Tuning a minibinder against a Bacteroidota ferredoxin

The starting design is an 82-residue minibinder that lies across the strands and neighboring loops of a ferredoxin from Bacteroidota. The structures and outcomes described here come from a structural model, so they are plausible predictions that no experiment has checked.

Target sequence: MRKLEMRKKVILFCDGNKCSKDNKNNRKMFRGLIKQTEMKGEVEIIKTQCTDNCKCAPVVGFQPDNVWYGEVSEKKIPQLFEEHVAHAKLLNHDNSQ

Starting binder: PSLRERFIEFYREFVRKHNLPERIDEPGVVEIPSSKIMKFYIALDERFPGITRYLNIEGVYPPGASEDDEDARVANAVIRLQ

Computed backbone of the complex, before any changes:
């Protein structure tokens, strides 16, 4: 039984009224990065119902790291992807810096 | 009690506190509304530091929908302790 130690990465996007528009764009950017790094089978995207953190919109979470961010802007997405999604994989050929 | 049993006890406490239906699919496998994922994971990691490294989470999609569907919103999430 190989690879049970590698956990599938999960990116969670709040889809509440205050988050949904900005997070639609954020999801598109993350999907682009997933395609570019050939990680489609290793990452899952989940759109959640409102998380009741509307003051911090838009909200994005990362598992298994269990880190949650508010006010996620387009400019921050490449860094968040490298830190929480592709860290182990992207460091392998490191062409995203 | 085993970690799996303690996880289920935590889950039962959580759903009771938040007035949520109890949905236990198998030992170590539970379901929560997607709106509560953030609160559940934060509280769980406070109780069992590092436990999220041993969890899998899957969205429950309506029939014919998947993660590739931009409009699909997950109503519930299944969380499995490995």
């Amino acid at each position: 039984m190989r690879k049970l130690e590698m956990r599938k990465k999960v990116i969670l996007f709040c889809d509440g009224n205050k988050c949904s528009k900005d997070n639609k764009n954020n999801r598109k950017m993350f999907r682009g990065l997933i395609k570019q790094t050939e990680m489609k089978g290793e990452v899952e995207i989940i759109k959640t119902q409102c998380t009741d953190n509307c003051k911090c919109a838009p909200v994005v979470g990362f598992q298994p790291d269990n880190v949650w961010y508010g006010e996620v802007s387009e400019k921050k997405i490449p860094q968040l992807f490298e830190e929480h999604v592709a860290h182990a994989k992207l460091l392998n050929h490191d062409n995203s810096q | 009690p085993s970690l799996r049993e303690r996880f289920i006890e935590f889950y039962r406490e959580f759903v009771r506190k938040h007035n949520l239906p109890e949905r236990i699919d198998e030992p170590g496998v539970v379901e929560i509304p997607s709106s509560k994922i953030m609160k559940f994971y934060i509280a769980l990691d406070e109780r069992f530091p590092g436990i999220t490294r041993y969890l899998n989470i899957e969205g429950v999609y309506p029939p014919g929908a998947s993660e590739d569907d931009e409009d699909a919103r997950v109503a519930n999430a299944v969380i499995r302790l490995q």

The binder's second helix rests I37, M38 and I42 against the target's W68, while its second strand sets I57 against the target's V10 and I46. Binder loops supply hydrogen bonds, including one from S34 to the backbone of the target's Q49. Each candidate is compared with the parent sequence, meaning the best design so far.

The first candidate changes N to L at position 56 and E to L at position 58. In the binder's second strand, N56 grazes the target's R7 and E58 grazes its E44 and I46. The pair is predicted to be very harmful. No reliable binding mode emerges, and such faint original contacts do not explain why.

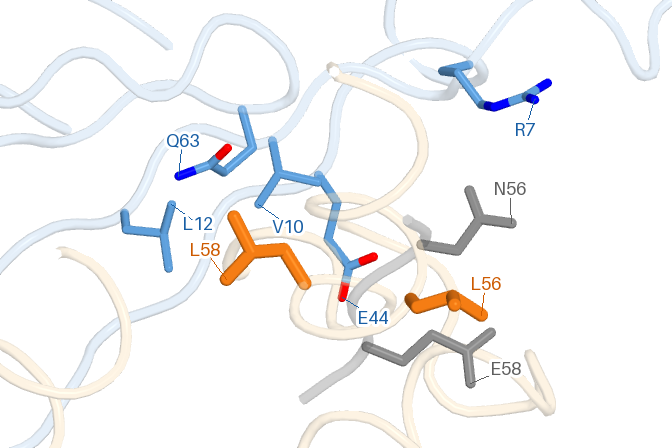
N to L at 56 and E to L at 58, overlaid on the parent's pose near target R7, V10 and E44, with old side chains gray, new ones orange and target residues blue. The close-ups each come from a single predicted structure, whose polar contacts are dashed; the description keeps to bonds found in a majority of the models.

Next comes E to D at position 58 alone, shortening the side chain that skims the target's E44 and I46. This is predicted to be severely harmful. The model cannot place the binder with confidence. Aspartate keeps the charge but generally suits strands less well, which may contribute.

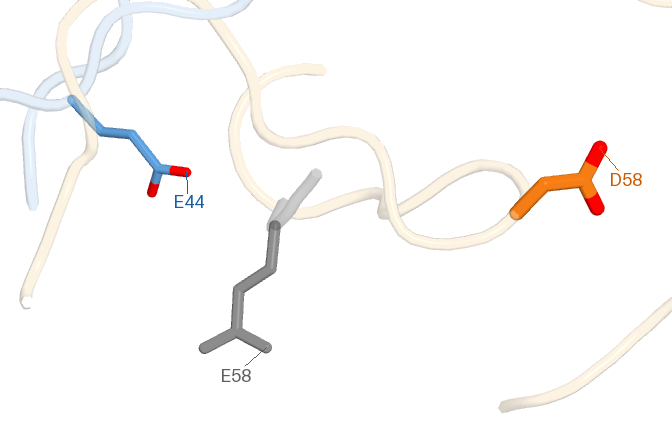
E to D at 58, overlaid on the parent's pose beside target E44.

Another candidate changes E to F at position 67. This loop glutamate lies against the target's like-charged E44, and its backbone hydrogen-bonds to the target's R31. The change is predicted to be harmful. Phenylalanine still touches E44, but the R31 bond goes, the binder shifts, and its I37 leaves the target's W68. The disturbance apparently outweighs any relief of charge repulsion.

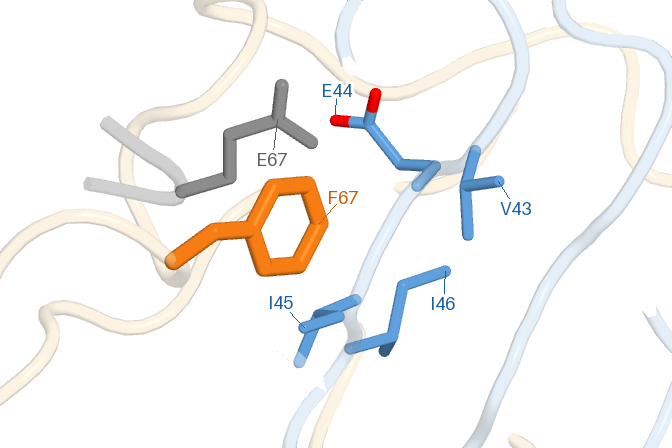
E to F at 67, with target V43, E44, I45 and I46.

The next candidate combines K to F at position 36, Y to L at 41, N to P at 56 and E to R at 58. Binder K36 has no lasting contact, Y41 leans on the target's Q63 and N66, and N56 and E58 only brush the target. The set is predicted to be harmless, though no improvement, so the parent sequence stays. Binder P56 and R58 reach the target's M6, and R58 forms a salt bridge with its E44. However, R58 also approaches the target's positive R2 and R7, and binder I37 loses contacts, so gains and losses may cancel.

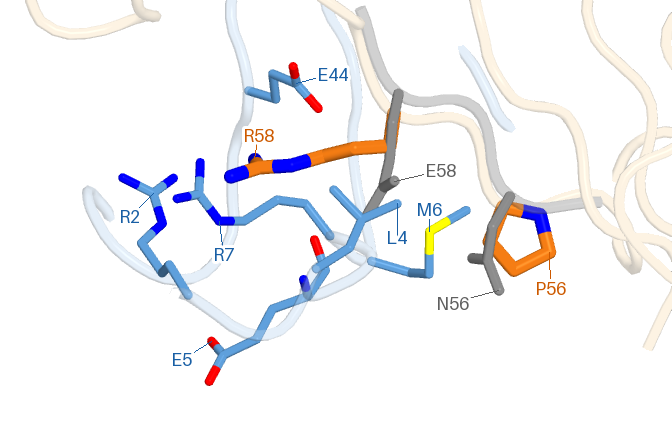
E to R at 58 and N to P at 56, with target R2, M6, R7 and E44.

Now I to E at position 57 joins E to D at 58, V to P at 74 and A to I at 75. Binder I57 sits against the target's V10 and I46, V74 touches I46 and pairs backbones with K47, and E58 and A75 make glancing contacts. The combination is predicted to be very harmful, leaving no dependable complex. A charge on a greasy patch and a proline, which lacks a backbone NH, are both suspects, but D58 already does similar damage alone.

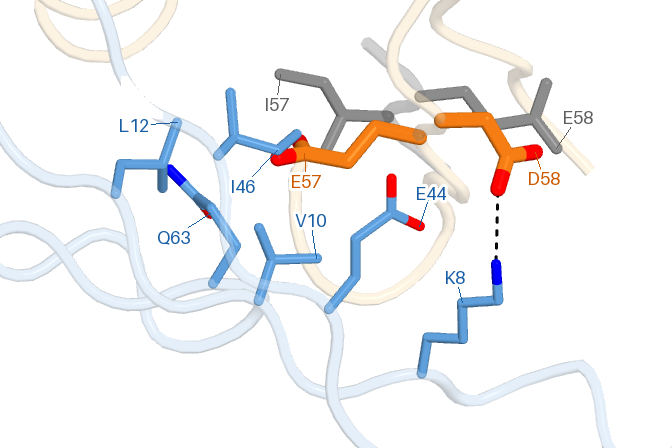
I to E at 57 and E to D at 58, with target V10, L12, E44 and I46.

One candidate changes only S to A at position 34, where the loop serine touches the target's T48 and bonds to its Q49 backbone. The change is predicted to be strongly harmful. Alanine hardly reaches T48 and has no hydroxyl, which suggests that this small hydrogen bond anchors the loop.

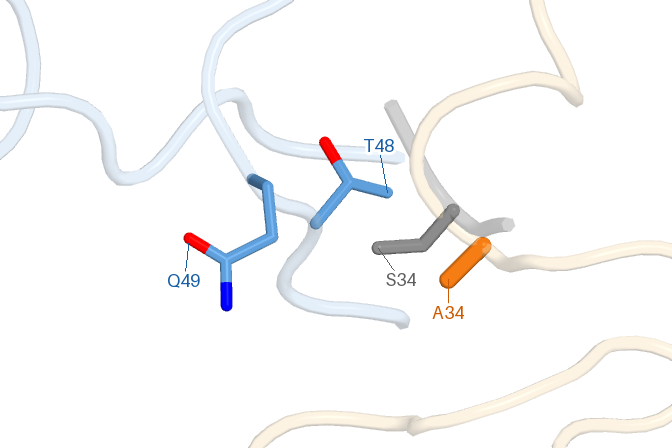
S to A at 34, beside target T48 and Q49.

The following candidate makes T to Y at position 52 and V to Y at 74. Binder T52 bonds to the target's P64 backbone and touches N66, while V74 lies along its I46 and K47. Together they are predicted to be very harmful. The binder moves, Y52 keeps only the N66 contact, and Y74 merely grazes K47. Either ring may be too bulky for a close approach to the target's backbone.

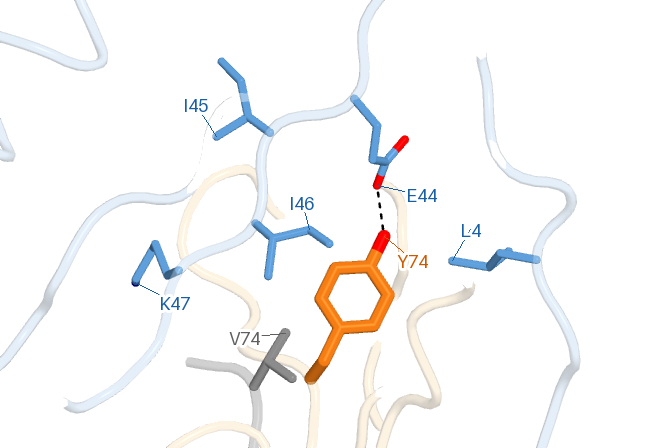
V to Y at 74, with target I45, I46 and K47.

Then R to H at position 73 is paired with Q to Y at 82. Binder R73 forms a salt bridge with the target's D15 and touches its T48 and Q49, whereas Q82 has no regular partner. This candidate is predicted to be highly harmful, with no trustworthy placement. Histidine is shorter and mostly neutral, so a lost salt bridge is plausible, although the changes are not separated.

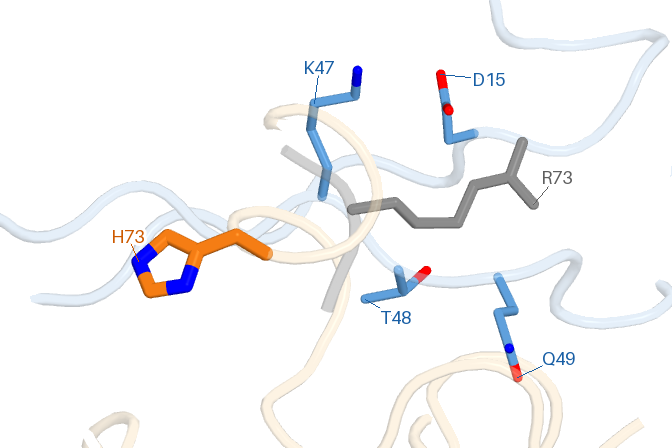
R to H at 73, overlaid on the parent's pose near target D15, T48 and Q49.

Another pair is R to K at position 4 and N to L at 56. Binder R4, in the first helix, has no persistent contact, and N56 skims the target's R7. The pair is predicted to be helpful and becomes the parent sequence. Binder K4 still has no partner, but L56 settles against the target's M6. That hydrophobic match is a likely explanation, though K4 could contribute indirectly.

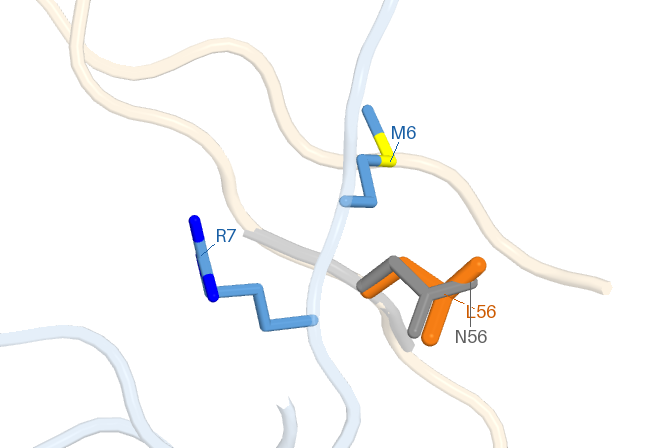
N to L at 56, beside target M6 and R7.

On this parent, a candidate changes S to L at position 34, S to I at 35, I to Y at 57 and V to L at 74. The serines meet the target's T48 and Q49, I57 meets its V10, and V74 its I46 and K47. The set is predicted to be severely harmful, and the binder finds no convincing position. Every replacement is larger and the S34 hydroxyl disappears, so crowding and a lost bond could both matter.

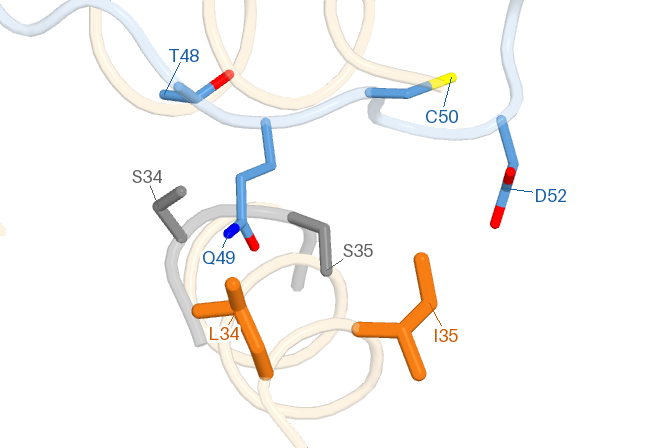
S to L at 34 and S to I at 35, overlaid on the parent's pose near target T48 and Q49.

Next are Y to L at position 41 and E to L at 58. Binder Y41 contacts the target's Q63 and N66, while E58 now has no consistent partner. These changes are predicted to be very harmful. The placement becomes uncertain, leaving no contacts to explain the result.

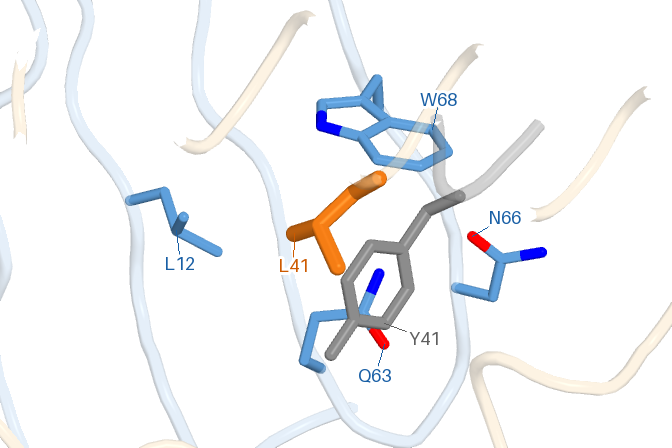
Y to L at 41, with target L12, Q63, N66 and W68.

A further candidate takes E to R at position 58 and A to M at 75. Binder E58 is largely free of the target, and A75 just brushes its Q49. Here the pair is predicted to be strongly harmful, with no credible complex. Since R58 is tolerated in the earlier combination, either M75 or the different surroundings may be responsible.

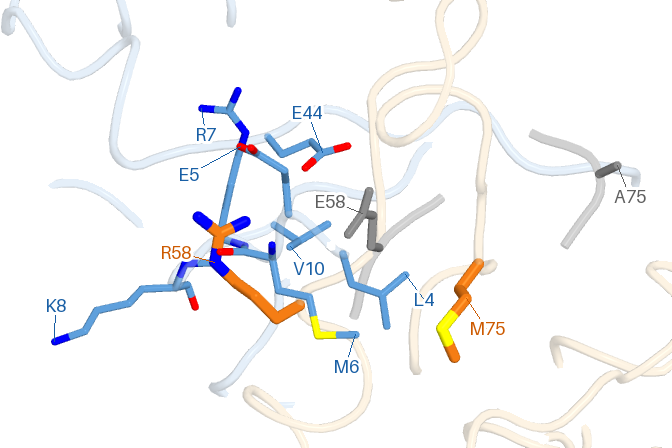
E to R at 58 and A to M at 75, overlaid on the parent's pose near target M6, R7 and E44.

The change from E to L at position 58 is now made by itself, again replacing a glutamate without a stable contact. It is predicted to be very harmful. No firm binding mode remains, so this change alone is enough to unsettle this parent, for reasons the contacts do not reveal.

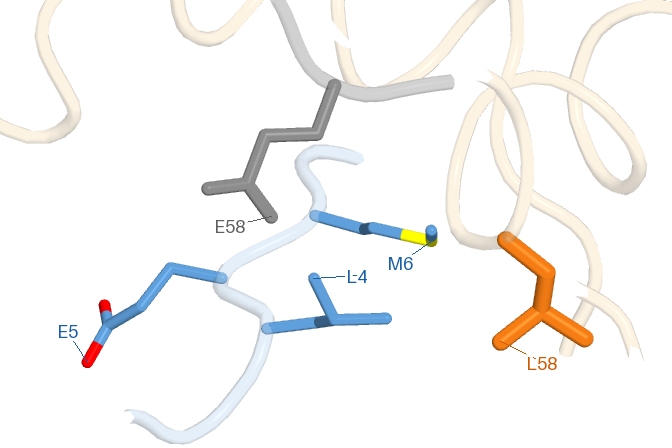
E to L at 58, overlaid on the parent's pose near target L4, E5 and M6.

Back in the loop before the second helix, S to L at position 35 replaces a serine resting on the target's Q49. This is predicted to be harmful. Leucine scarcely touches Q49, binder I37 leaves the target's L12, and binder R73 loses contacts with its D15. A small polar residue seems to fit this polar edge better.

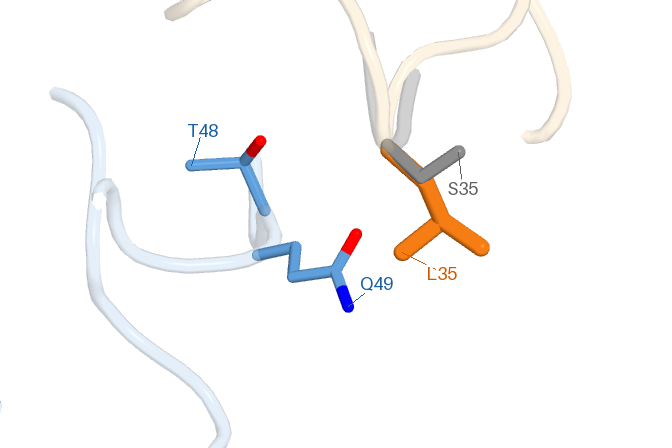
S to L at 35, with the parent overlaid on the new pose beside target T48 and Q49.

Another single change is A to G at position 72, a loop residue in light contact with the target's K47. It is predicted to be harmful. Glycine keeps that faint contact and binder L56 even gains the target's K8, so the contacts offer no explanation. Extra loop flexibility is one possibility.

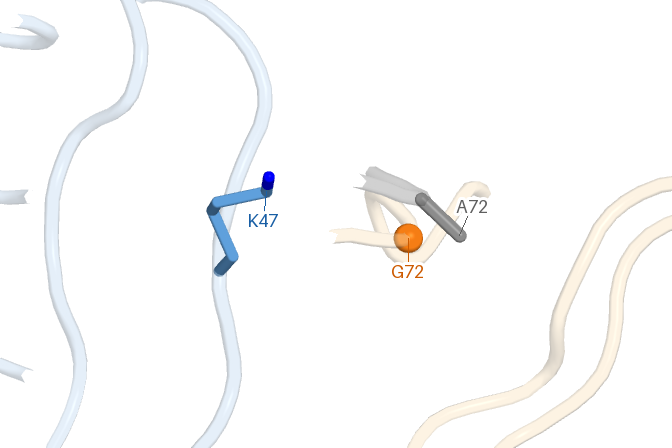
A to G at 72, beside target K47.

The next candidate combines N to R at position 19, Y to L at 41, E to L at 58 and A to G at 72. Binder N19 and E58 lack regular partners, Y41 meets the target's Q63 and N66, and A72 grazes its K47. The combination is predicted to be helpful, and all of it passes into the parent sequence. Binder L58 joins L56 on the target's M6, L41 keeps Q63, and binder D45 picks up N66. Binder I37 trades the target's L12 and W68 for T48, while R19 has no steady contact. Since L58 and G72 are each unfavorable alone, the changes appear to depend on one another, and none can be credited separately.

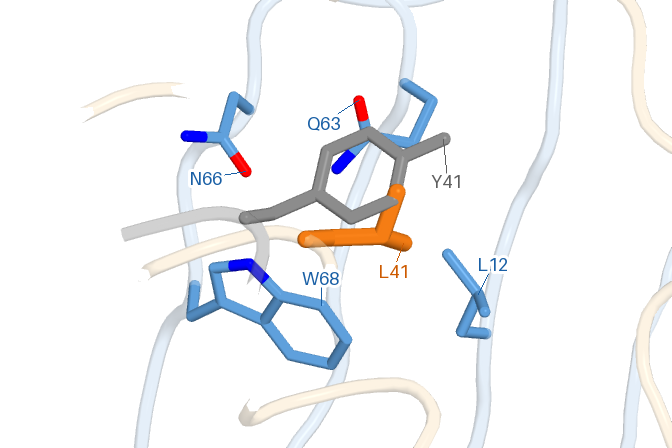
Y to L at 41, with target L12, Q63, N66 and W68.

From there, E to D at position 70 shortens a loop residue that forms a salt bridge with the target's R31. The change is predicted to be helpful and is carried forward. Aspartate pairs instead with K24 on the same target helix, and binder Y61 and S66 gain hydrogen bonds to the target's K47. The shorter acid probably lets the loop sit closer while still meeting a positive charge.

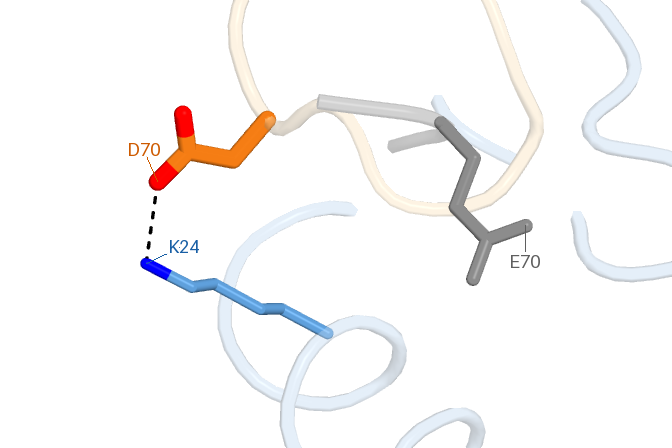
E to D at 70, with the parent overlaid on the new pose beside target K24.

A candidate then changes L to Q at position 56, where leucine lies against the target's M6, R7 and K8. This is predicted to be harmful. Glutamine keeps only M6, the binder shifts, and its S34 and Y61 lose bonds to the target's Q49 and K47 backbones. Leucine likely suits the methionine and the nonpolar stems of the basic residues better.

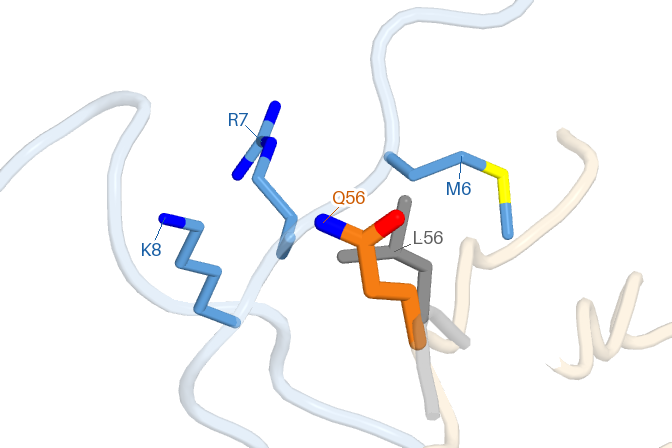
L to Q at 56, with target M6, R7 and K8.

Another candidate makes L to I at position 41, D to E at 45, Y to W at 61 and E to L at 67. Binder L41 and D45 touch the target's Q63 and N66 respectively, Y61 bonds to its I45 and K47 backbones, and E67 contacts its R27 and I45. The set is predicted to be very harmful, with no reliable complex. Losing the tyrosine hydroxyl is a reasonable suspect, but it is not isolated.

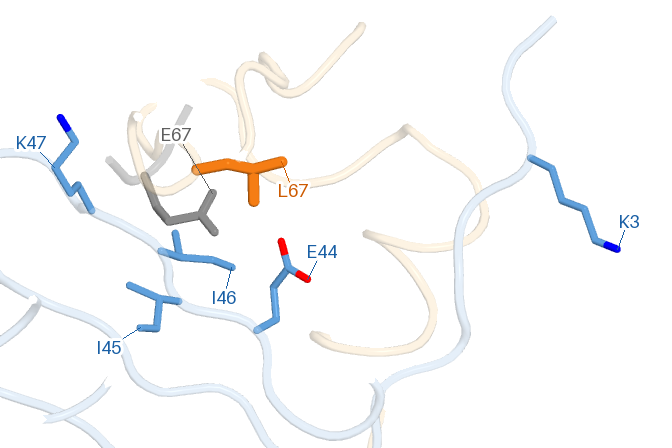
E to L at 67, with target E44, I45, I46 and K47.

The best design overall is the candidate that introduces D70, and it also carries K4, R19, L41, L56, L58 and G72. It is predicted to be a large improvement on the start, with a confidently modelled interface.

Final binder: PSLKERFIEFYREFVRKHRLPERIDEPGVVEIPSSKIMKFLIALDERFPGITRYLLILGVYPPGASEDDDDGRVANAVIRLQ

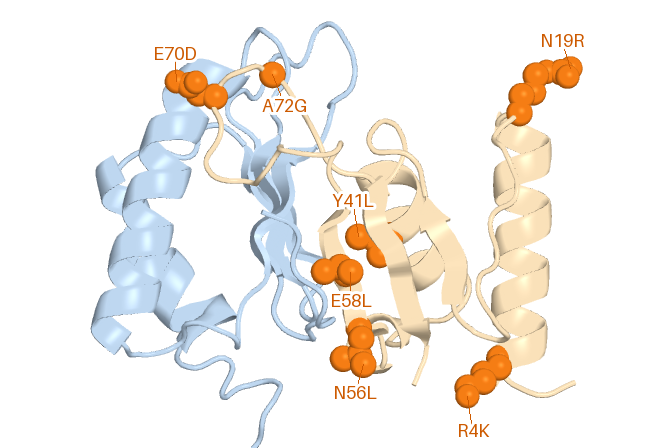
The final complex, with the target pale blue, the binder pale orange and side chains that differ from the start as orange spheres.

For this target, the predictions favor hydrophobic side chains at binder positions 56 and 57, against the target's M6 to K8 and V10, and retain M38 and I42 against its W68. Leucine at 58 adds to the M6 patch, but is favored only alongside its accompanying changes. Along the target's I45 to Q49, the predictions favor hydrogen bonding, with serines at binder positions 34 and 35, tyrosine at 61 and a compact valine at 74, and they keep T52 against the target's P64 backbone. The target's basic helix suits an acidic binder loop, with D70 facing K24 and D68 facing R31. The predictions argue against removing the hydroxyl at 34, adding hydrophobic bulk at 35 or 67, putting glutamine at 56, or assuming that a lightly touching position such as 58 is free to change.